# Shaping a nanobody against a mollusc phosphodiesterase

This site on a mollusc phosphodiesterase mixes oily side chains with charged and polar ones, spread over strands, helix and loops. A binder must cover the first kind while repaying the cost of stripping water from the second. Which side chains strike that balance?

Target sequence: MGNGSSFEQAKTVFLEINGKEEKIIFSRHTSSRDIHELIAQAANVNKHAIITLRDRNGAHVSVSPTMPQNTSANPYKVHAKDPPAPTGKI

Starting nanobody: QVQLVESGGGLAKPGGSLRLSCVATGTILRIFIAGWYRQAPGKDRELVAEINQRGGAYYADSVKGRFTISRDDAKNAVYLQMSDLKSEDTAVYYCNIIVNTDDDDDDGADEYWGQGTRVTVSS

Predicted structure:
């Protein structure tokens, strides 16, 4: 009885990264920074990378502990790129 | 099949320390989330501390600054260092983990609970 279990609070989010499926699992207590770093690790990119998530309809998905849970059939597409260089790029 | 074995509970005096251990047996590929919960007699089970895959920790307000959660993925172990123990910390403590146990077509993750280890803090 009661609210002694909090596993309904754990969330699985499926990602598609360069054509490959990955998953991350976190809770409502996981910071957005840690979630961002989980995604960066799954994408094998720098933890400071700029990361954009889009659902199957192309809509942006914010990286946060409250982001919607999805399914492996509808993973969020991950685009990750290095932070912009301040100079020297054309 | 994964089983969790908790240890380290027992009797402590106020201000004392205990270190709880939770070791998973079986084949585990990855621990996504691990946590310690506690349940005192007549009360609901409550989250005490949680550690994510990045090592970030969350603590209930009642234990912040006194308890430290940690994990050792090489041993598939989760620990709770309890310091400055108080009578209100008296409870059965349960380890919980969410893991991936195979690398085939399984897209899910599995949740396991330990059997509980009793902590009694009494003056």
């Amino acid at each position: 009885m009661g609210n002694g279990s909090s596993f309904e609070q754990a969330k699985t989010v499926f990602l598609e990264i360069n054509g490959k499926e990955e998953k991350i699992i976190f809770s409502r207590h996981t910071s957005s920074r840690d979630i961002h770093e989980l995604i960066a690790q799954a994408a094998n990119v720098n933890k400071h990378a700029i990361i954009t998530l889009r659902d199957r309809n192309g809509a942006h998905v914010s990286v946060s502990p409250t982001m919607p849970q999805n399914t492996s059939a509808n993973p969020y597409k991950v685009h990750a790129k290095d932070p912009p260089a301040p100079t020297g790029k054309i | 099949q994964v089983q969790l074995v908790e240890s380290g509970g027992g009797l402590a005096k106020p201000g004392g320390s205990l270190r709880l251990s939770c070791v998973a047996t079986g084949t585990i590929l990855r621990i996504f989330i691990a946590g310690w919960y506690r349940q005192a007699p007549g009360k609901d089970r409550e989250l005490v501390a949680e550690i994510n895959q990045r090592g970030g920790a969350y603590y209930a307000d009642s234990v912040k600054g006194r308890f430290t959660i940690s994990r050792d993925d090489a041993k598939n172990a989760v620990y709770l260092q309890m310091s400055d123990l108080k009578s209100e910390d008296t409870a059965v403590y349960y380890c919980n983990i969410i893991v991936n146990t195979d690398d085939d077509d399984d897209d899910g993750a599995d949740e396991y609970w330990g059997q509980g280890t009793r902590v009694t803090v009494s003056s």

All structures and binding effects here are model predictions, and experiments might disagree. Residues are numbered sequentially along each chain, without an antibody scheme, and belong to the binder unless marked as the target's. Each step changes the baseline, the best design so far.

## Step 1: I33G, R54H

Is this variant worth making for tighter binding? No, it is predicted to bind far worse. In the baseline, I33 (CDR1) rests against target I25 and F26, while R54 (CDR2) lies along target D34, E37 and L38, forming a salt bridge with E37. Both changes shorten contacting side chains, but the variant has no reliable placement from which to judge either.

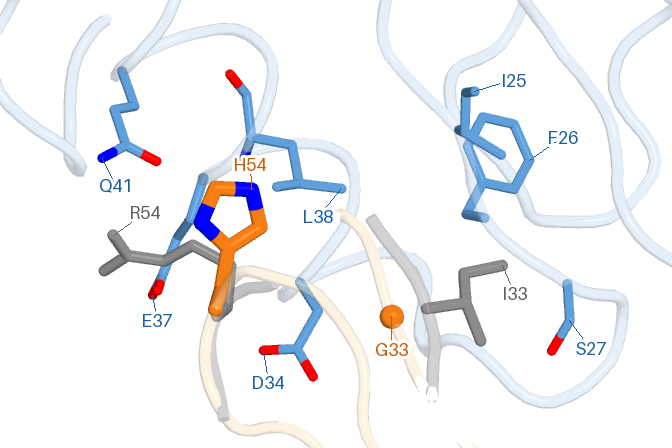
R54H and I33G, laid onto the earlier pose near target I25, F26, E37 and L38, with old side chains gray, new ones orange and target residues blue. Only one of the repeated predictions is pictured each time, with dashes for its possible hydrogen bonds; the text counts only contacts that most of the models share.

## Step 2: F32D, N52S, I98F, D107L

Would these changes impair recognition? No, predicted recognition stays about steady, and the baseline stands. In a shifted pose, D32 keeps target I25 but loses K23, S52 preserves a hydrogen bond to target D34, and F98 trades target F7 for A10. L107 leaves target F14 and S72, bonding through its backbone to K23. Gains and losses may cancel.

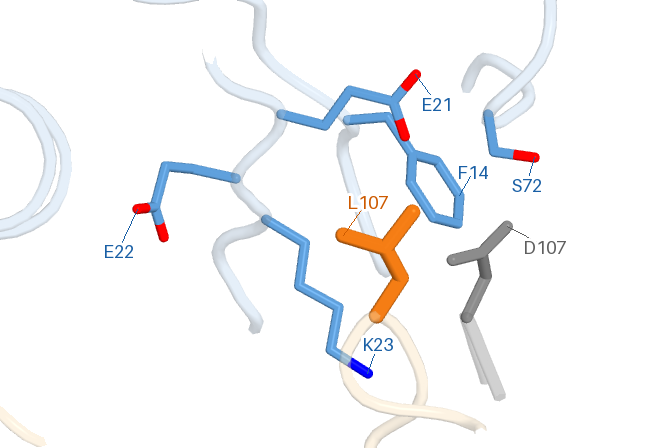
D107L with target F14, K23 and S72.

## Step 3: F32W, Y58K, I98V, N100Q

A colleague expects this variant to bind more poorly; do the predictions agree? Yes, by a wide margin, and no dependable pose emerges. The changes enlarge the ring against target K23 and I25, remove the ring against target H29, and trim the contact with target F7. N100 only grazes the target beforehand. No single cause can be identified.

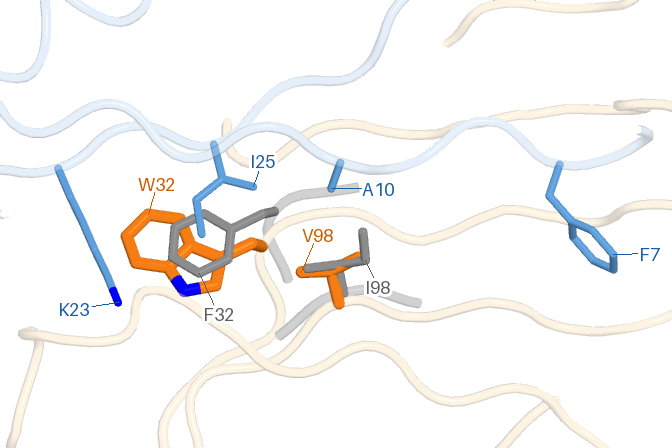
F32W and I98V with target F7, K23 and I25.

## Step 4: D107S, A109T

If we introduce this CDR3 pair, does predicted binding go down? Yes, it drops. Serine gives up D107's contact with target F14 and hydrogen bond to target S72. T109 settles against target I25, but I98 loses that residue and Q53 loses target L38. The new contact apparently cannot cover the losses.

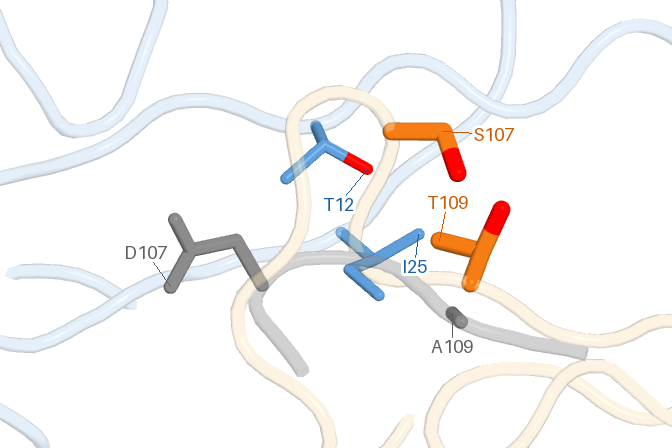
D107S and A109T near target T12 and I25, with the old binder laid onto the new pose.

## Step 5: F32Y, N100D

How does this variant stack up against the baseline? It comes out ahead in predicted binding and becomes the new baseline. Y32 adds a hydroxyl to the ring and keeps target I25, though not K23. D100 brings negative charge toward that lysine but makes no lasting contact here. The contacts do not explain the gain.

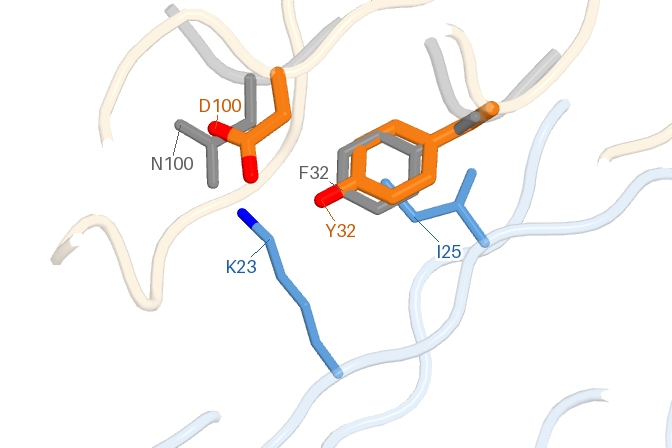
F32Y and N100D with target K23 and I25.

## Step 6: Y32L, Y58N, D100Y, E111K

Is this variant worth synthesizing? No, its predicted binding is far weaker, with no trustworthy pose. The rings against target I25 and H29 both go, along with two CDR3 acids that lack stable contacts. Either shape or charge could be responsible.

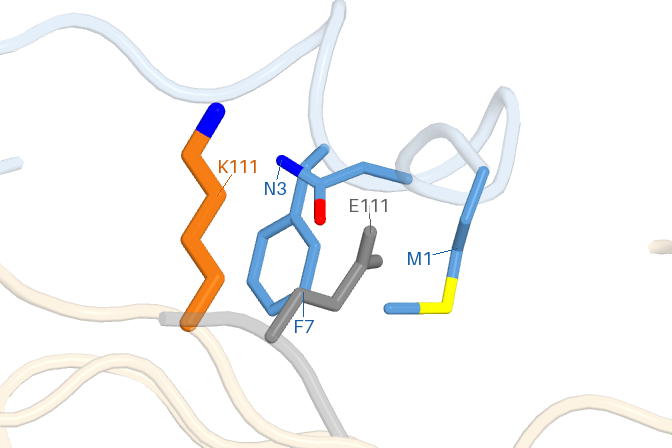
E111K with target M1, N3 and F7.

## Step 7: Y32A, N52D, G56K, Y58H

Would recognition suffer with these changes? Yes, it is predicted to weaken. The pose moves, and D52 loses asparagine's hydrogen bond to target D34, plausibly because two acids repel. K56 and R54 form salt bridges with that aspartate instead. A32 still meets target I25, but H58 only brushes target H29. New ion pairs do not guarantee a better design.

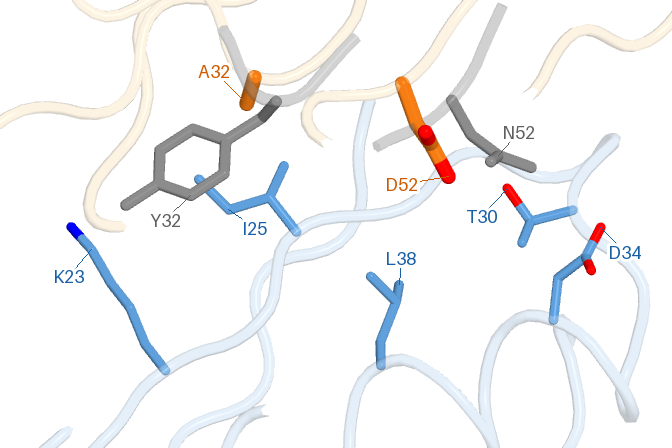
Y32A and N52D with target I25 and D34.

## Step 8: R54L

Is a colleague right to expect poorer binding from R54L? No, it is predicted to bind more strongly, and it joins the baseline. Arginine's salt bridge with target E37 and hydrogen bond to target Q41 disappear, yet leucine still lies against target D34, E37 and L38. Perhaps it covers this helix face at less cost in lost water and flexibility than arginine.

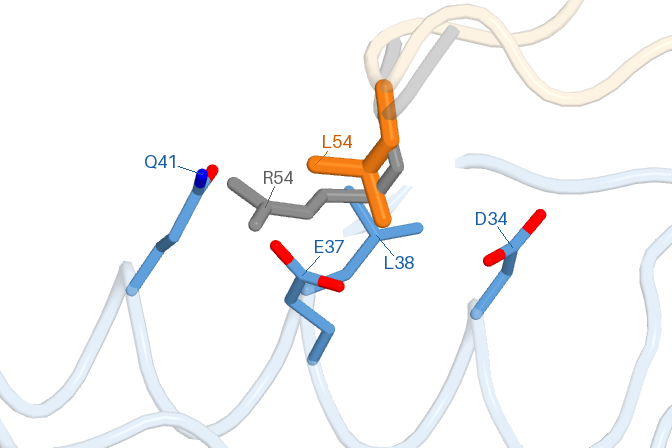
R54L with target D34, E37, L38 and Q41.

## Step 9: Y32G, Y58Q

Does predicted binding fall with this pair? Yes, sharply. Glycine has no side chain to offer target I25, and glutamine scarcely reaches target H29. D100 moves against target I25 as the pose shifts, but this seems a poor substitute for two broad rings.

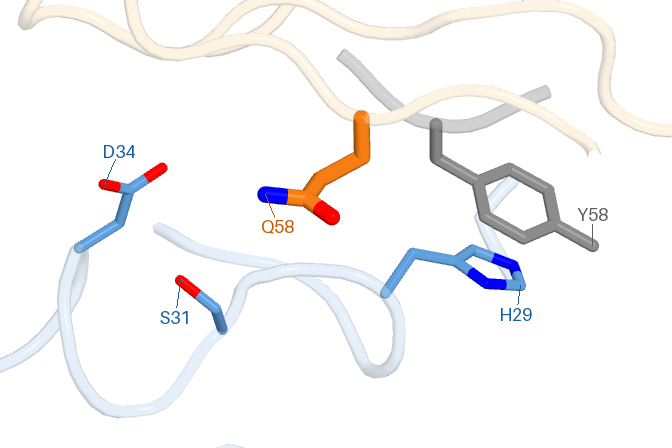
Y58Q with target H29, S31 and D34.

## Step 10: A34M, D106P, A109P, E111Q

Where does this variant stand against the baseline? Ahead, by prediction, so all four changes carry forward. D106P removes an acid close to target E21, and P109 fits against target I25, which alanine only skims. Framework Y37 gains target F7, Q111 grazes it, and M34 makes no firm target contact. Less repulsion, closer packing and a stiffer CDR3 are all plausible, but cannot be separated.

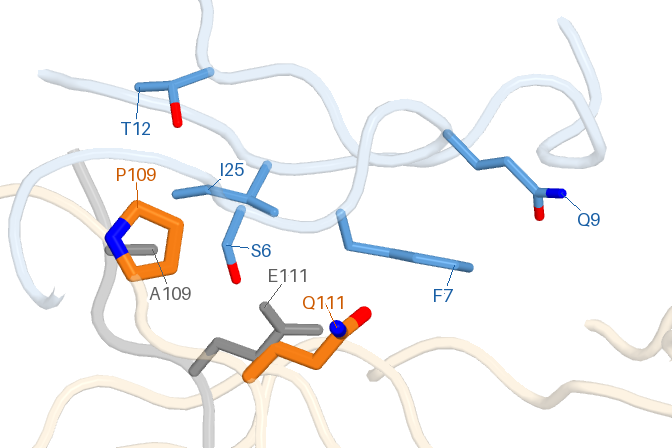
A109P and E111Q with target F7, Q9 and I25.

## Step 11: E50D, D110S

Is this pair worth making? No, the model expects weaker binding. E50 in CDR2 hydrogen-bonds to target S27 and lies against H29. Aspartate, one carbon shorter, hardly reaches the serine, so length probably matters. Y37 also slips from target F7 to Q9, while position 110 has no stable contact either way.

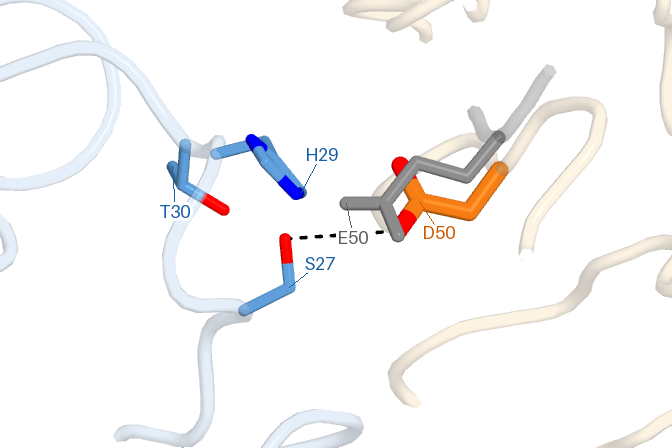
E50D with target S27, H29 and T30.

## Step 12: Y58R, G108P

Would these changes hurt recognition? Yes, predicted recognition declines. R58 still lies against target H29, but the pose shifts and Y37 loses target F7. Position 108 goes from grazing target K23 to grazing T12. Proline may constrain the loop awkwardly, or arginine may replace the ring poorly.

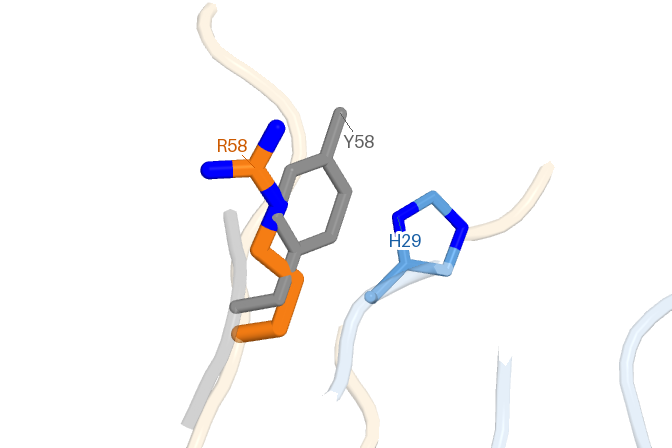
Y58R with target H29.

## Step 13: Y32A, D100F

A colleague predicts poorer binding here; is that so? No, computed binding is comparable, and the baseline stays. D100 by now forms a salt bridge with target K23, which F100 exchanges for packing along target K23, I24 and I25. The pose adjusts, and the backbones of T101 and D103 bond to that lysine. These gains may offset the smaller A32, which still touches target I25.

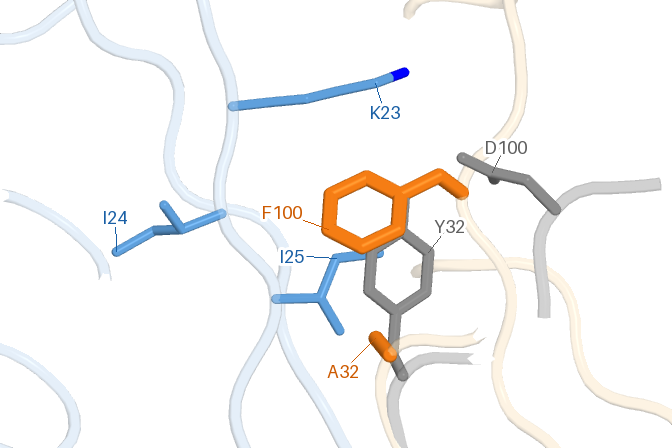
D100F and Y32A with target K23, I24 and I25.

## Step 14: I33W, Y58G

If both go in, does predicted binding go down? Yes, steeply. I33 sits against target F26 and S27, whereas the bulkier tryptophan lands on A10 and I25 in an altered pose. G58 abandons target H29, and both N52 and L54 lose target D34. CDR2 appears to be partly dislodged.

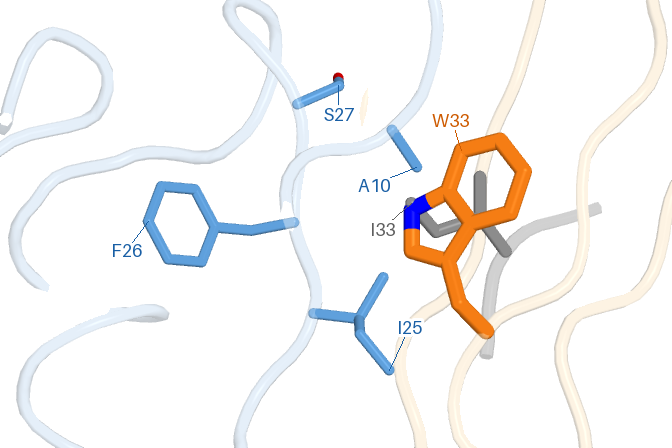
I33W with target A10, I25, F26 and S27.

## Step 15: Y32F, L54R

How does this variant compare with the baseline? It is far behind in predicted binding. F32 keeps target I25, while R54 regains its salt bridge with target E37 but loses contact with D34. The result fits step 8's preference for leucine, although the missing hydroxyl at 32 may contribute.

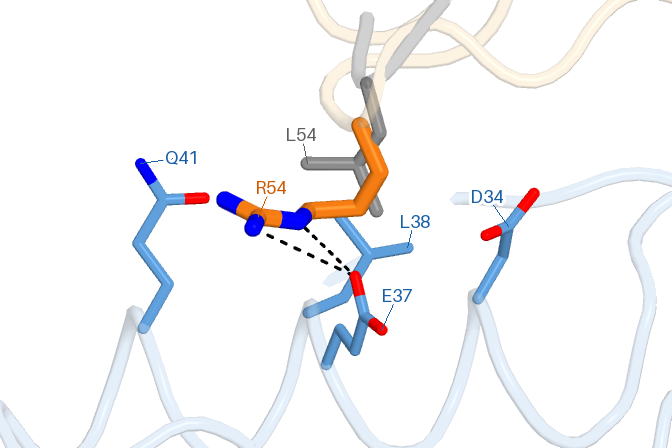
L54R with target D34, E37 and L38.

## Step 16: Y58H, I98F

Is this one worth synthesizing for tighter binding? Probably not; predicted binding looks unchanged, so the baseline remains. H58 keeps a ring against target H29 and adds a hydrogen bond to it. F98 leaves target F7 for Q9 and A10. Both rings seem tolerable in this combination.

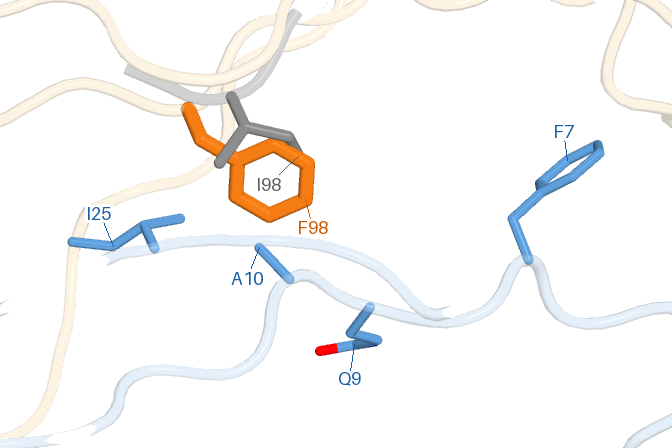
I98F with target F7, Q9 and A10.

## Step 17: Y32L, Y58S

Would this pair impair recognition? Yes, the model expects so. Leucine still meets target I25, and serine hydrogen-bonds to the backbone of target H29, but the pose shifts. That bond may not repay the loss of tyrosine's flat surface.

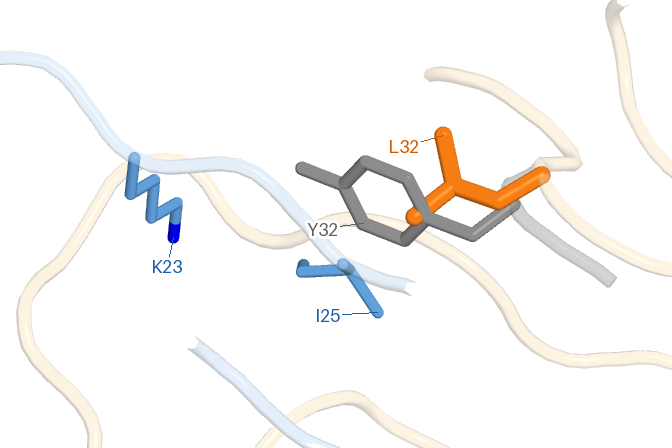
Y32L with target K23 and I25.

## Step 18: R30K

Does R30K bind more poorly, as a colleague suspects? No, predicted binding is about the same, and the baseline is kept. This CDR1 swap preserves positive charge, and neither side chain holds a contact with the target.

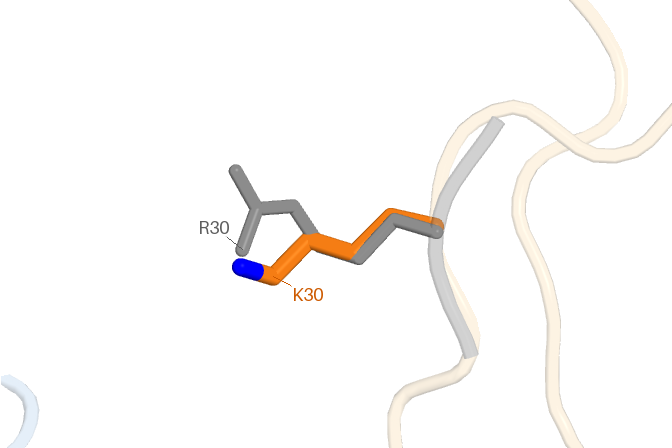
R30K, with no target residue close enough to draw.

## What this target wants

The best design comes from step 10 and carries F32Y, A34M, R54L, N100D, D106P, A109P and E111Q. It is predicted to bind far better than the start, with a confidently modelled interface.

Final nanobody: QVQLVESGGGLAKPGGSLRLSCVATGTILRIYIMGWYRQAPGKDRELVAEINQLGGAYYADSVKGRFTISRDDAKNAVYLQMSDLKSEDTAVYYCNIIVDTDDDDPDGPDQYWGQGTRVTVSS

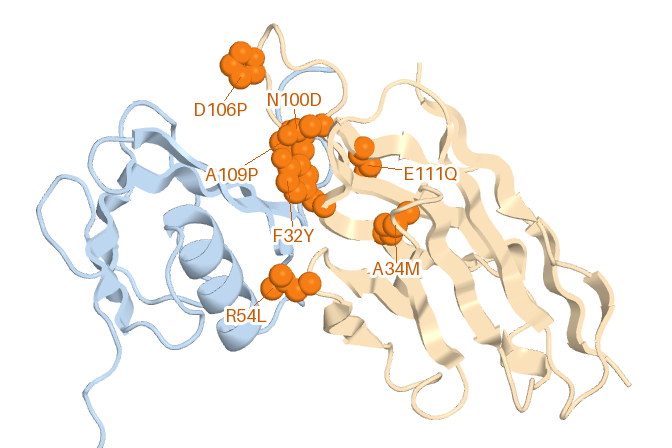
The final complex, with the target pale blue, the binder pale orange and side chains that differ from the start as orange spheres.

On the target's helix, the predictions favor leucine at 54 against D34, E37 and L38, the only gain traced to a single change. Beside it, Q53 meets target L38, and position 52 suits a neutral hydrogen-bond donor for target D34.

Along the target's strand, they favor Y32 and P109 against I25, medium-sized I33 against F26 and S27, and E50 reaching S27. D100 pairs with target K23, though phenylalanine is tolerated there alongside Y32A. At the target's loops, they favor a ring at 58 against H29, supported by framework L47, with Y37 and I98 covering F7.

The predictions argue against arginine at 54 and, less certainly because the changes come in groups, against losing the ring at 58, glycine or tryptophan at 32 or 33, a shorter acid at 50, and acids facing target D34 or E21.